Q: The target is a thioesterase domain-containing protein: MGKVKTTEEIKKMEEEIRQNIKEIESRQPDHLYQKLKMEFYDWDYEERSVTVRYPVLDWELNHMKSMHGGIIASAIDTTSGITTSHFANHTITPTISININYLSPAMDGDAMLVKAKIDRMGKRLVNLTTNCYSENSGNVIATATVNFMLVGKQ

The starting minibinder is: SNSGGLSPEQLEELVDQILPDAELFIDEVANGLNDEEAGALVGDPDYTISDVIDDLEIIAEVFPKNAEQAQRLVVAGKVAKAQSEAREAQ

Computed backbone of the complex, before any changes:
Amino acid sequence: MGKVKTTEEIKKMEEEIRQNIKEIESRQPDHLYQKLKMEFYDWDYEERSVTVRYPVLDWELNHMKSMHGGIIASAIDTTSGITTSHFANHTITPTISININYLSPAMDGDAMLVKAKIDRMGKRLVNLTTNCYSENSGNVIATATVNFMLVGKQ
Amino acid sequence: SNSGGLSPEQLEELVDQILPDAELFIDEVANGLNDEEAGALVGDPDYTISDVIDDLEIIAEVFPKNAEQAQRLVVAGKVAKAQSEAREAQ
Repeated sequence: MGKVKTTEEIKKMEEEIRQNIKEIESRQPDHLYQKLKMEFYDWDYEERSVTVRYPVLDWELNHMKSMHGGIIASAIDTTSGITTSHFANHTITPTISININYLSPAMDGDAMLVKAKIDRMGKRLVNLTTNCYSENSGNVIATATVNFMLVGKQ
Repeated sequence: SNSGGLSPEQLEELVDQILPDAELFIDEVANGLNDEEAGALVGDPDYTISDVIDDLEIIAEVFPKNAEQAQRLVVAGKVAKAQSEAREAQ
């Protein structure tokens, strides 16, 4: 990490994350990113993490009234990309792999907090741990490891 | 991020580019170069020994065909890093 950042620099970095989320949602209206209804939740400069809130929406439910595993995977991929883009200076991040353990359901009436933390970032590759938590209970919905390639700038 | 990933050919090409560069970088740091000098030789003056080790550790985890070679290079990289740090402390 570099030198200790000022309060104003931290606020500017946070605003960059919030604006990136809005840009992702607006880039392709009526596509997945817009339909997920992503909300910035928190971030940590020293940990290199971003947390995004995903409400559990009716269209996402499987027959058991919980968020479909594929939607959970999409939230993991998207949050990991947001985190990497921010800390890797807006590098393009093709997905190499996402490895998920599904541990408890994301139920109707809840929201999923997805926290993506960069564990290891080289020059050409990045590895993240991205975990999902119930907003209501704090229970772990899923754990994941994510690997991206770093290719150029956006 | 981009969904859909890379083709097997693109993944192989990526690893084929990283491994030789990483090996040269590590050898040159072990021979006394700093990160900037070693990075310049592989065409990336912003590359650091820590970045090299991080790339190699990811390769060792993600690409089974390359894991043994990548792990060998991780060990060599960590040794070179320790040598470089010892030089800077003097």

A: All structures here are computed models of the complex, and every binding outcome is predicted from them rather than measured.

Q: Binder N2, in the N-terminal loop, only grazes target T93, P94 and T95. What does N2→H do?

A: Computed binding stays about level, so the starting design remains the current lead. The histidine rests against target G81 and hydrogen-bonds to T93, backbone included, without evident benefit.

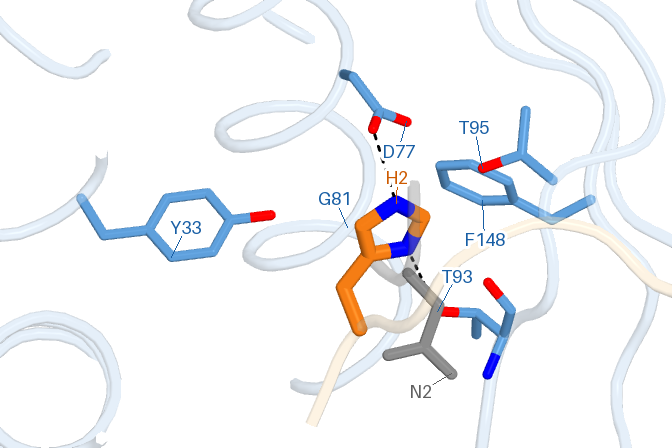
N2→H near target G81, T93 and T95, with the old binder overlaid on the new pose (old side chain gray, new one orange, target residues blue). Throughout, dashed lines are the polar contacts of just the one model drawn; a bond that most other predictions lack is treated as absent in the text.

Q: Its neighbor S1 lightly brushes target G81 and T93. What about S1→Y?

A: Predicted binding is much the same, and serine stays. The tyrosine lies against target Y33, T78, G81 and F148, and its backbone hydrogen-bonds to Y33, T93 and T95. Binder N2 and S3 gain contacts too. Perhaps the cost of ordering a loose terminus offsets all this.

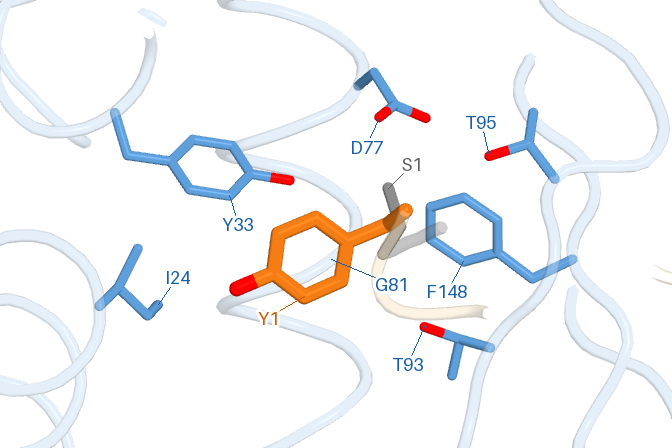
S1→Y among target Y33, G81, T93, T95 and F148.

Q: In binder helix 1, L11 makes marginal contact with target I96. How does L11→I fare?

A: Computed binding goes up, and this mutant becomes the current lead. I11 settles against target M149. Isoleucine branches closer to the backbone than leucine, which may fit this nonpolar patch better.

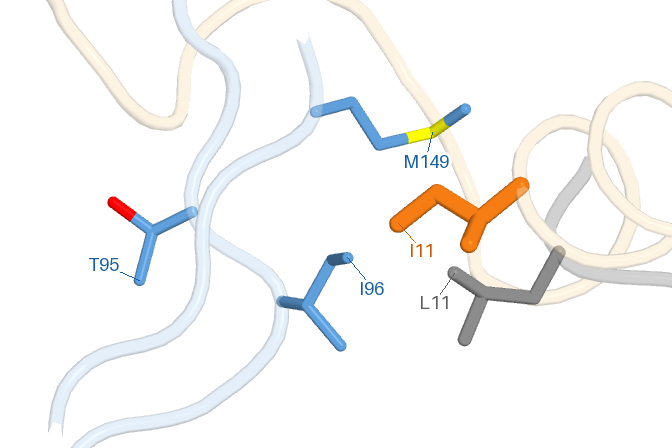
L11→I beside target T95, I96 and M149.

Q: Binder D55, in helix 3, sits against target G122 and R124 and hydrogen-bonds to the backbone of K123, R124 and L125. What happens with D55→F?

A: This mutant is expected to be a far weaker binder and is dropped. It cannot be placed reliably on the target. The carboxylate probably anchors the target loop through its backbone NH groups, which a bulky, nonpolar ring cannot do.

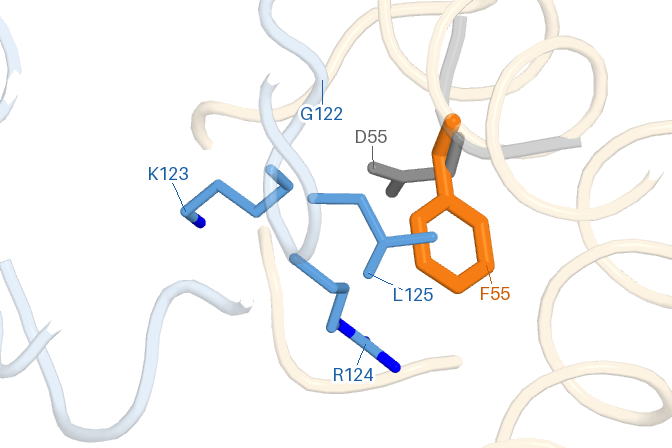
D55→F overlaid on the earlier pose, with target G122, K123, R124 and L125.

Q: D21 in binder helix 1 forms a salt bridge with target R124. What does D21→H do?

A: It is computed to be roughly neutral, so aspartate stays. The histidine has no lasting target contact, but binder D44 now pairs with R124, which may compensate.

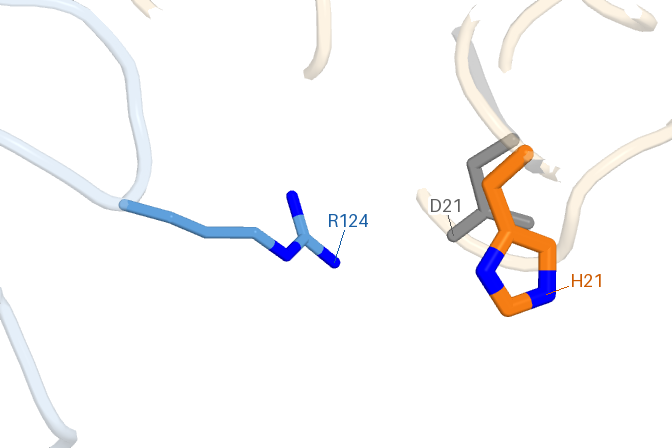
D21→H near target R124.

Q: In the current lead, the terminal S1 just brushes target Y33. What about S1→I?

A: Computed binding hardly moves, and the change is not kept. The isoleucine only skims target D77. As with tyrosine, a larger side chain seems to offer little here.

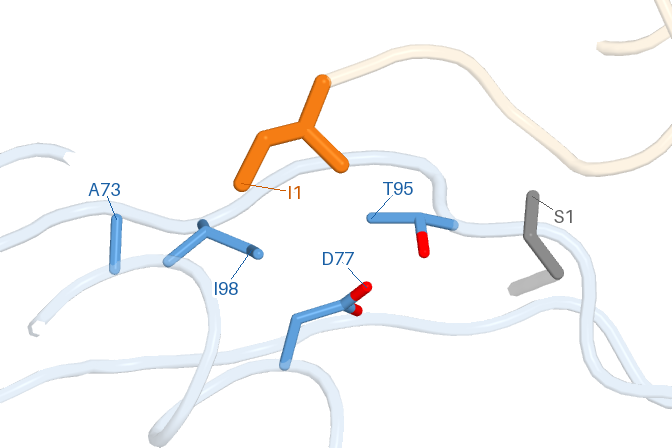
S1→I near target A73, D77, T95 and I98, with the old binder overlaid on the new pose.

Q: Binder D27, in helix 1, has no consistent contact with the target. How does D27→T turn out?

A: The change is computed to be favorable and joins L11→I in the current lead. T27 makes no lasting contact either. The backbone of binder S1 gains a hydrogen bond to target T93, but that is far along the chain, and the contacts do not really explain the gain.

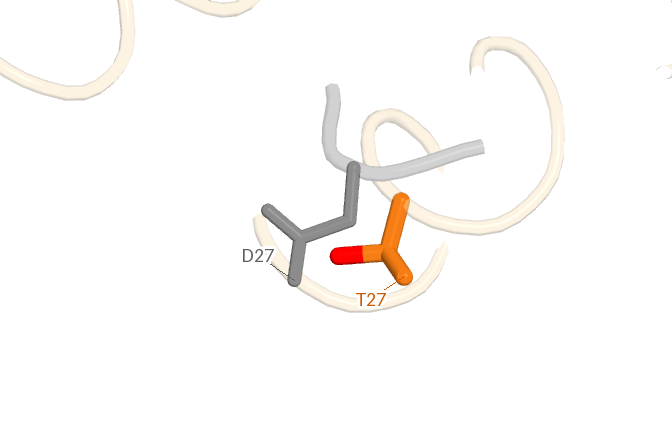
D27→T, with no target residue close enough to show.

Q: L14 in binder helix 1 leans on target M149. What comes of L14→Y?

A: This mutant is expected to be a stronger binder and takes over as the current lead. Y14 keeps the M149 contact, reaches target R124, L125 and V151, and hydrogen-bonds to the backbone of R124 and L150. Binder L6 also picks up contact with M149. The ring likely covers more nonpolar surface while its hydroxyl satisfies exposed backbone groups.

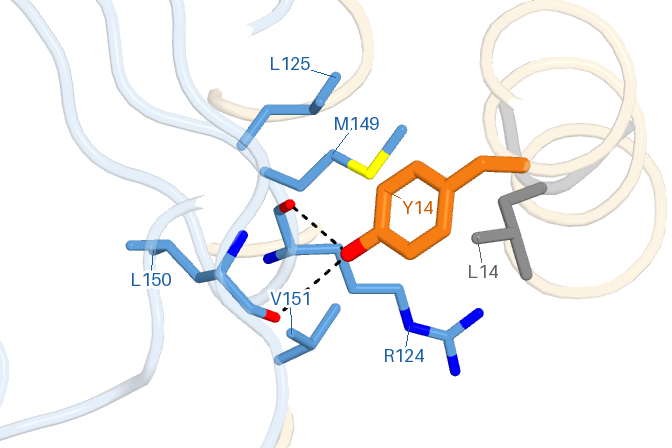
L14→Y among target R124, L125, M149, L150 and V151.

Q: S3, in the binder's N-terminal loop, has no regular partner on the target. And S3→A?

A: Predicted binding is essentially unchanged, so serine stays. The alanine meets target T95, a contact perhaps too small to matter.

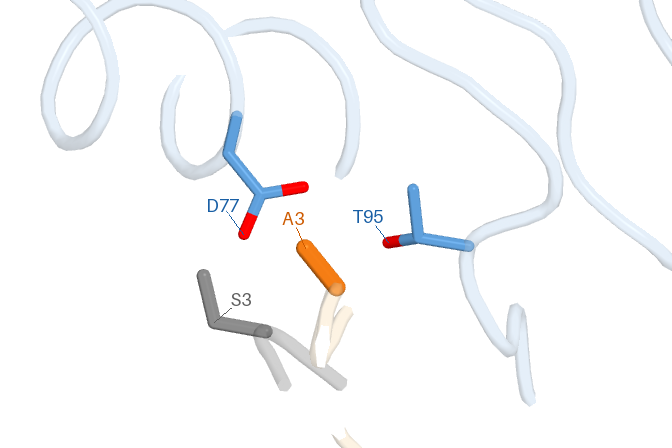
S3→A near target D77 and T95.

Q: I18 in binder helix 1 nestles against target R124 and L125. What does I18→Y do?

A: Computed binding goes down sharply, and isoleucine is retained. The tyrosine still touches R124 but loses L125. Binder Y14 also loses L125, and binder D21 loses its contact and salt bridge with R124. The ring is probably too large for this spot and disturbs its neighbors.

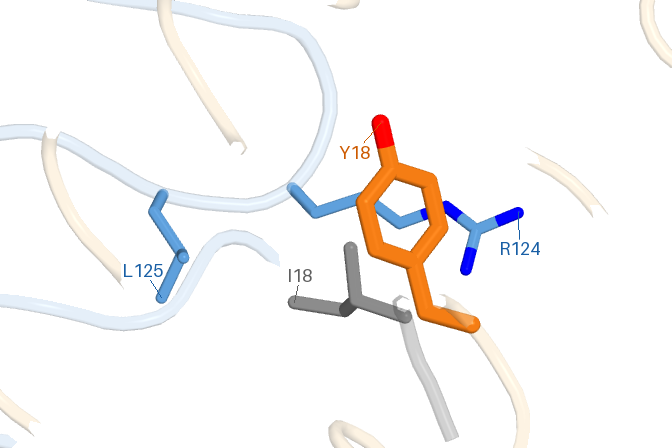
I18→Y beside target R124 and L125.

Q: Binder D55 hydrogen-bonds to the target backbone from K123 to L125. How about D55→A?

A: That is computed to be strongly unfavorable and is discarded. No dependable bound arrangement emerges. Since alanine is small, bulk alone cannot account for the losses at this position, which points to the missing carboxylate.

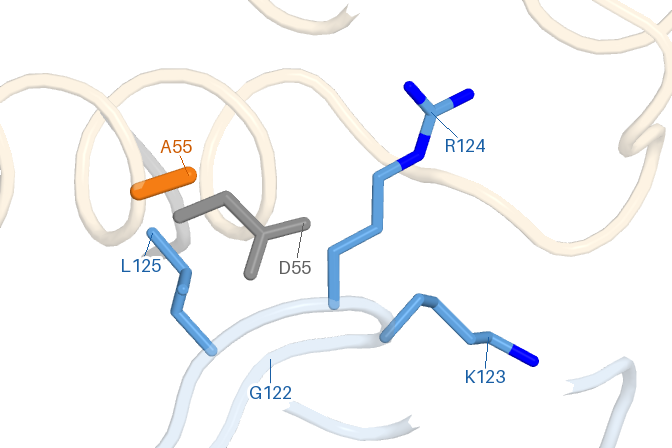
D55→A with target G122, K123, R124 and L125.

Q: F63, in the loop after binder helix 3, rests on target I96. What follows from F63→I?

A: Computed binding holds about steady, and the current lead stands. The isoleucine has no persistent target contact, suggesting that the ring's contact with I96 contributes little.

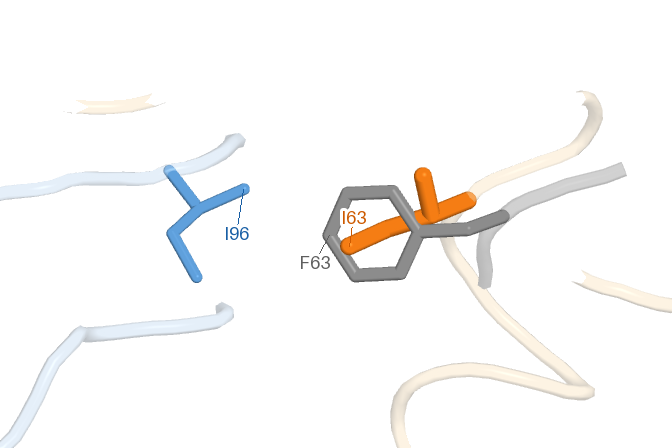
F63→I near target I96.

Q: The binder's loop residue L6 lies against target P94 and M149. What about L6→I?

A: This mutant is expected to bind about as well, and leucine stays. I6 keeps P94 but lets go of M149, which binder I11 and Y14 may already cover adequately.

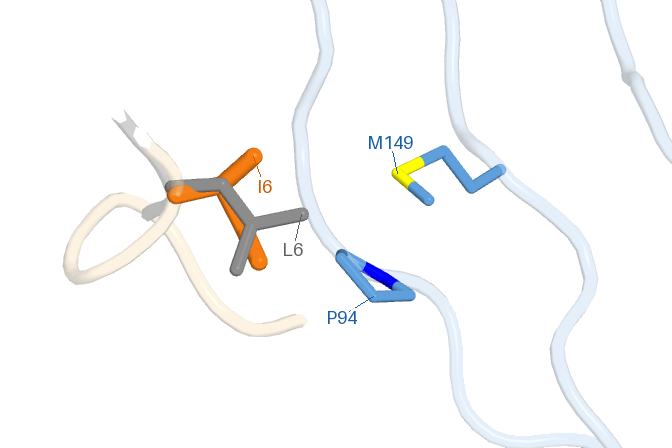
L6→I beside target P94 and M149.

Q: E57 in binder helix 3 runs alongside target R120 and forms a salt bridge with it. How does E57→Q fare?

A: There is no clear shift in computed binding, so glutamate remains. Glutamine still lies against R120 and hydrogen-bonds to it. The charge may be dispensable because binder D54 also pairs with that arginine in the current lead.

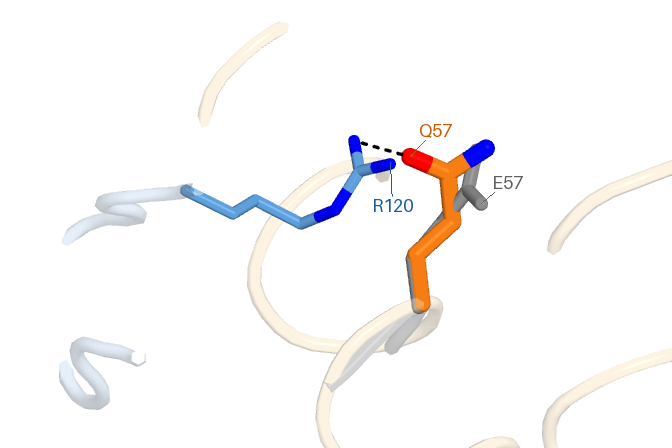
E57→Q next to target R120.

Q: V62, in the same binder helix, touches target N147. What does V62→S do?

A: The change is computed to be about neutral and is not carried forward. Serine hydrogen-bonds to N147, and binder F63 gains contact with that residue. An asparagine plausibly accommodates either a polar or a small nonpolar neighbor.

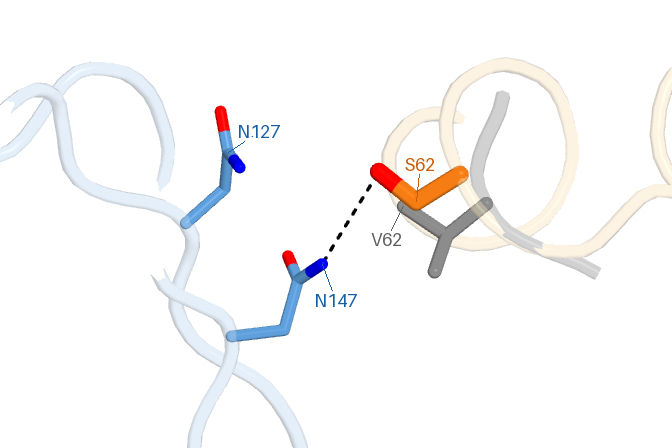
V62→S near target N127 and N147.

Q: What happens when binder D55, with its hydrogen bonds to the target backbone around R124, undergoes D55→P?

A: Computed binding goes down steeply, and aspartate stays. The models give no trustworthy placement for this mutant. Like phenylalanine and alanine, proline cannot supply those hydrogen bonds, the likely common cause, and it may also distort helix 3.

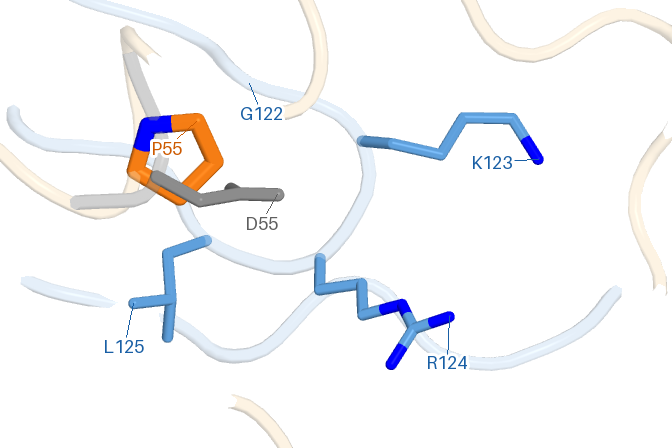
D55→P overlaid on the earlier pose, with target G122, K123, R124 and L125.

Q: Which design comes out best overall?

A: The one carrying L11→I, L14→Y and D27→T, which is expected to be a much stronger binder than the starting design: SNSGGLSPEQIEEYVDQILPDAELFITEVANGLNDEEAGALVGDPDYTISDVIDDLEIIAEVFPKNAEQAQRLVVAGKVAKAQSEAREAQ

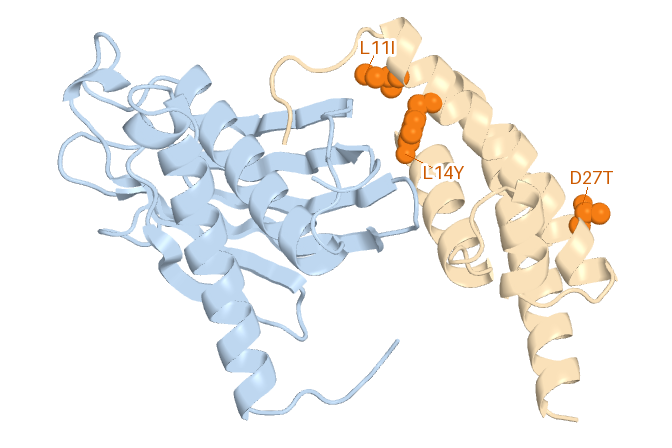
The whole final complex, with the target pale blue, the binder pale orange, and binder I11, Y14 and T27 as orange spheres.

Q: What does this target want from a binder?

A: The predictions favor a close fit around target G122 to L125 and the neighboring M149 patch. Aspartate at binder position 55 appears to be the anchor, accepting hydrogen bonds from the target backbone. Along binder helix 1, they favor isoleucine at 11 against target I96 and M149, tyrosine at 14 for both packing and hydrogen bonds, and a compact aliphatic residue such as isoleucine at 18 against target L125. Threonine is preferred to aspartate at 27, for unclear reasons.

Acidic binder residues meet target R120, K123 and R124, though the charge at binder 21 or 57 can be removed individually at little predicted cost. The changes tried at binder positions 1, 2, 3, 6, 62 and 63 make little difference, even when they add contacts. What the predictions argue against is giving up the aspartate at 55 or crowding position 18 with a large ring.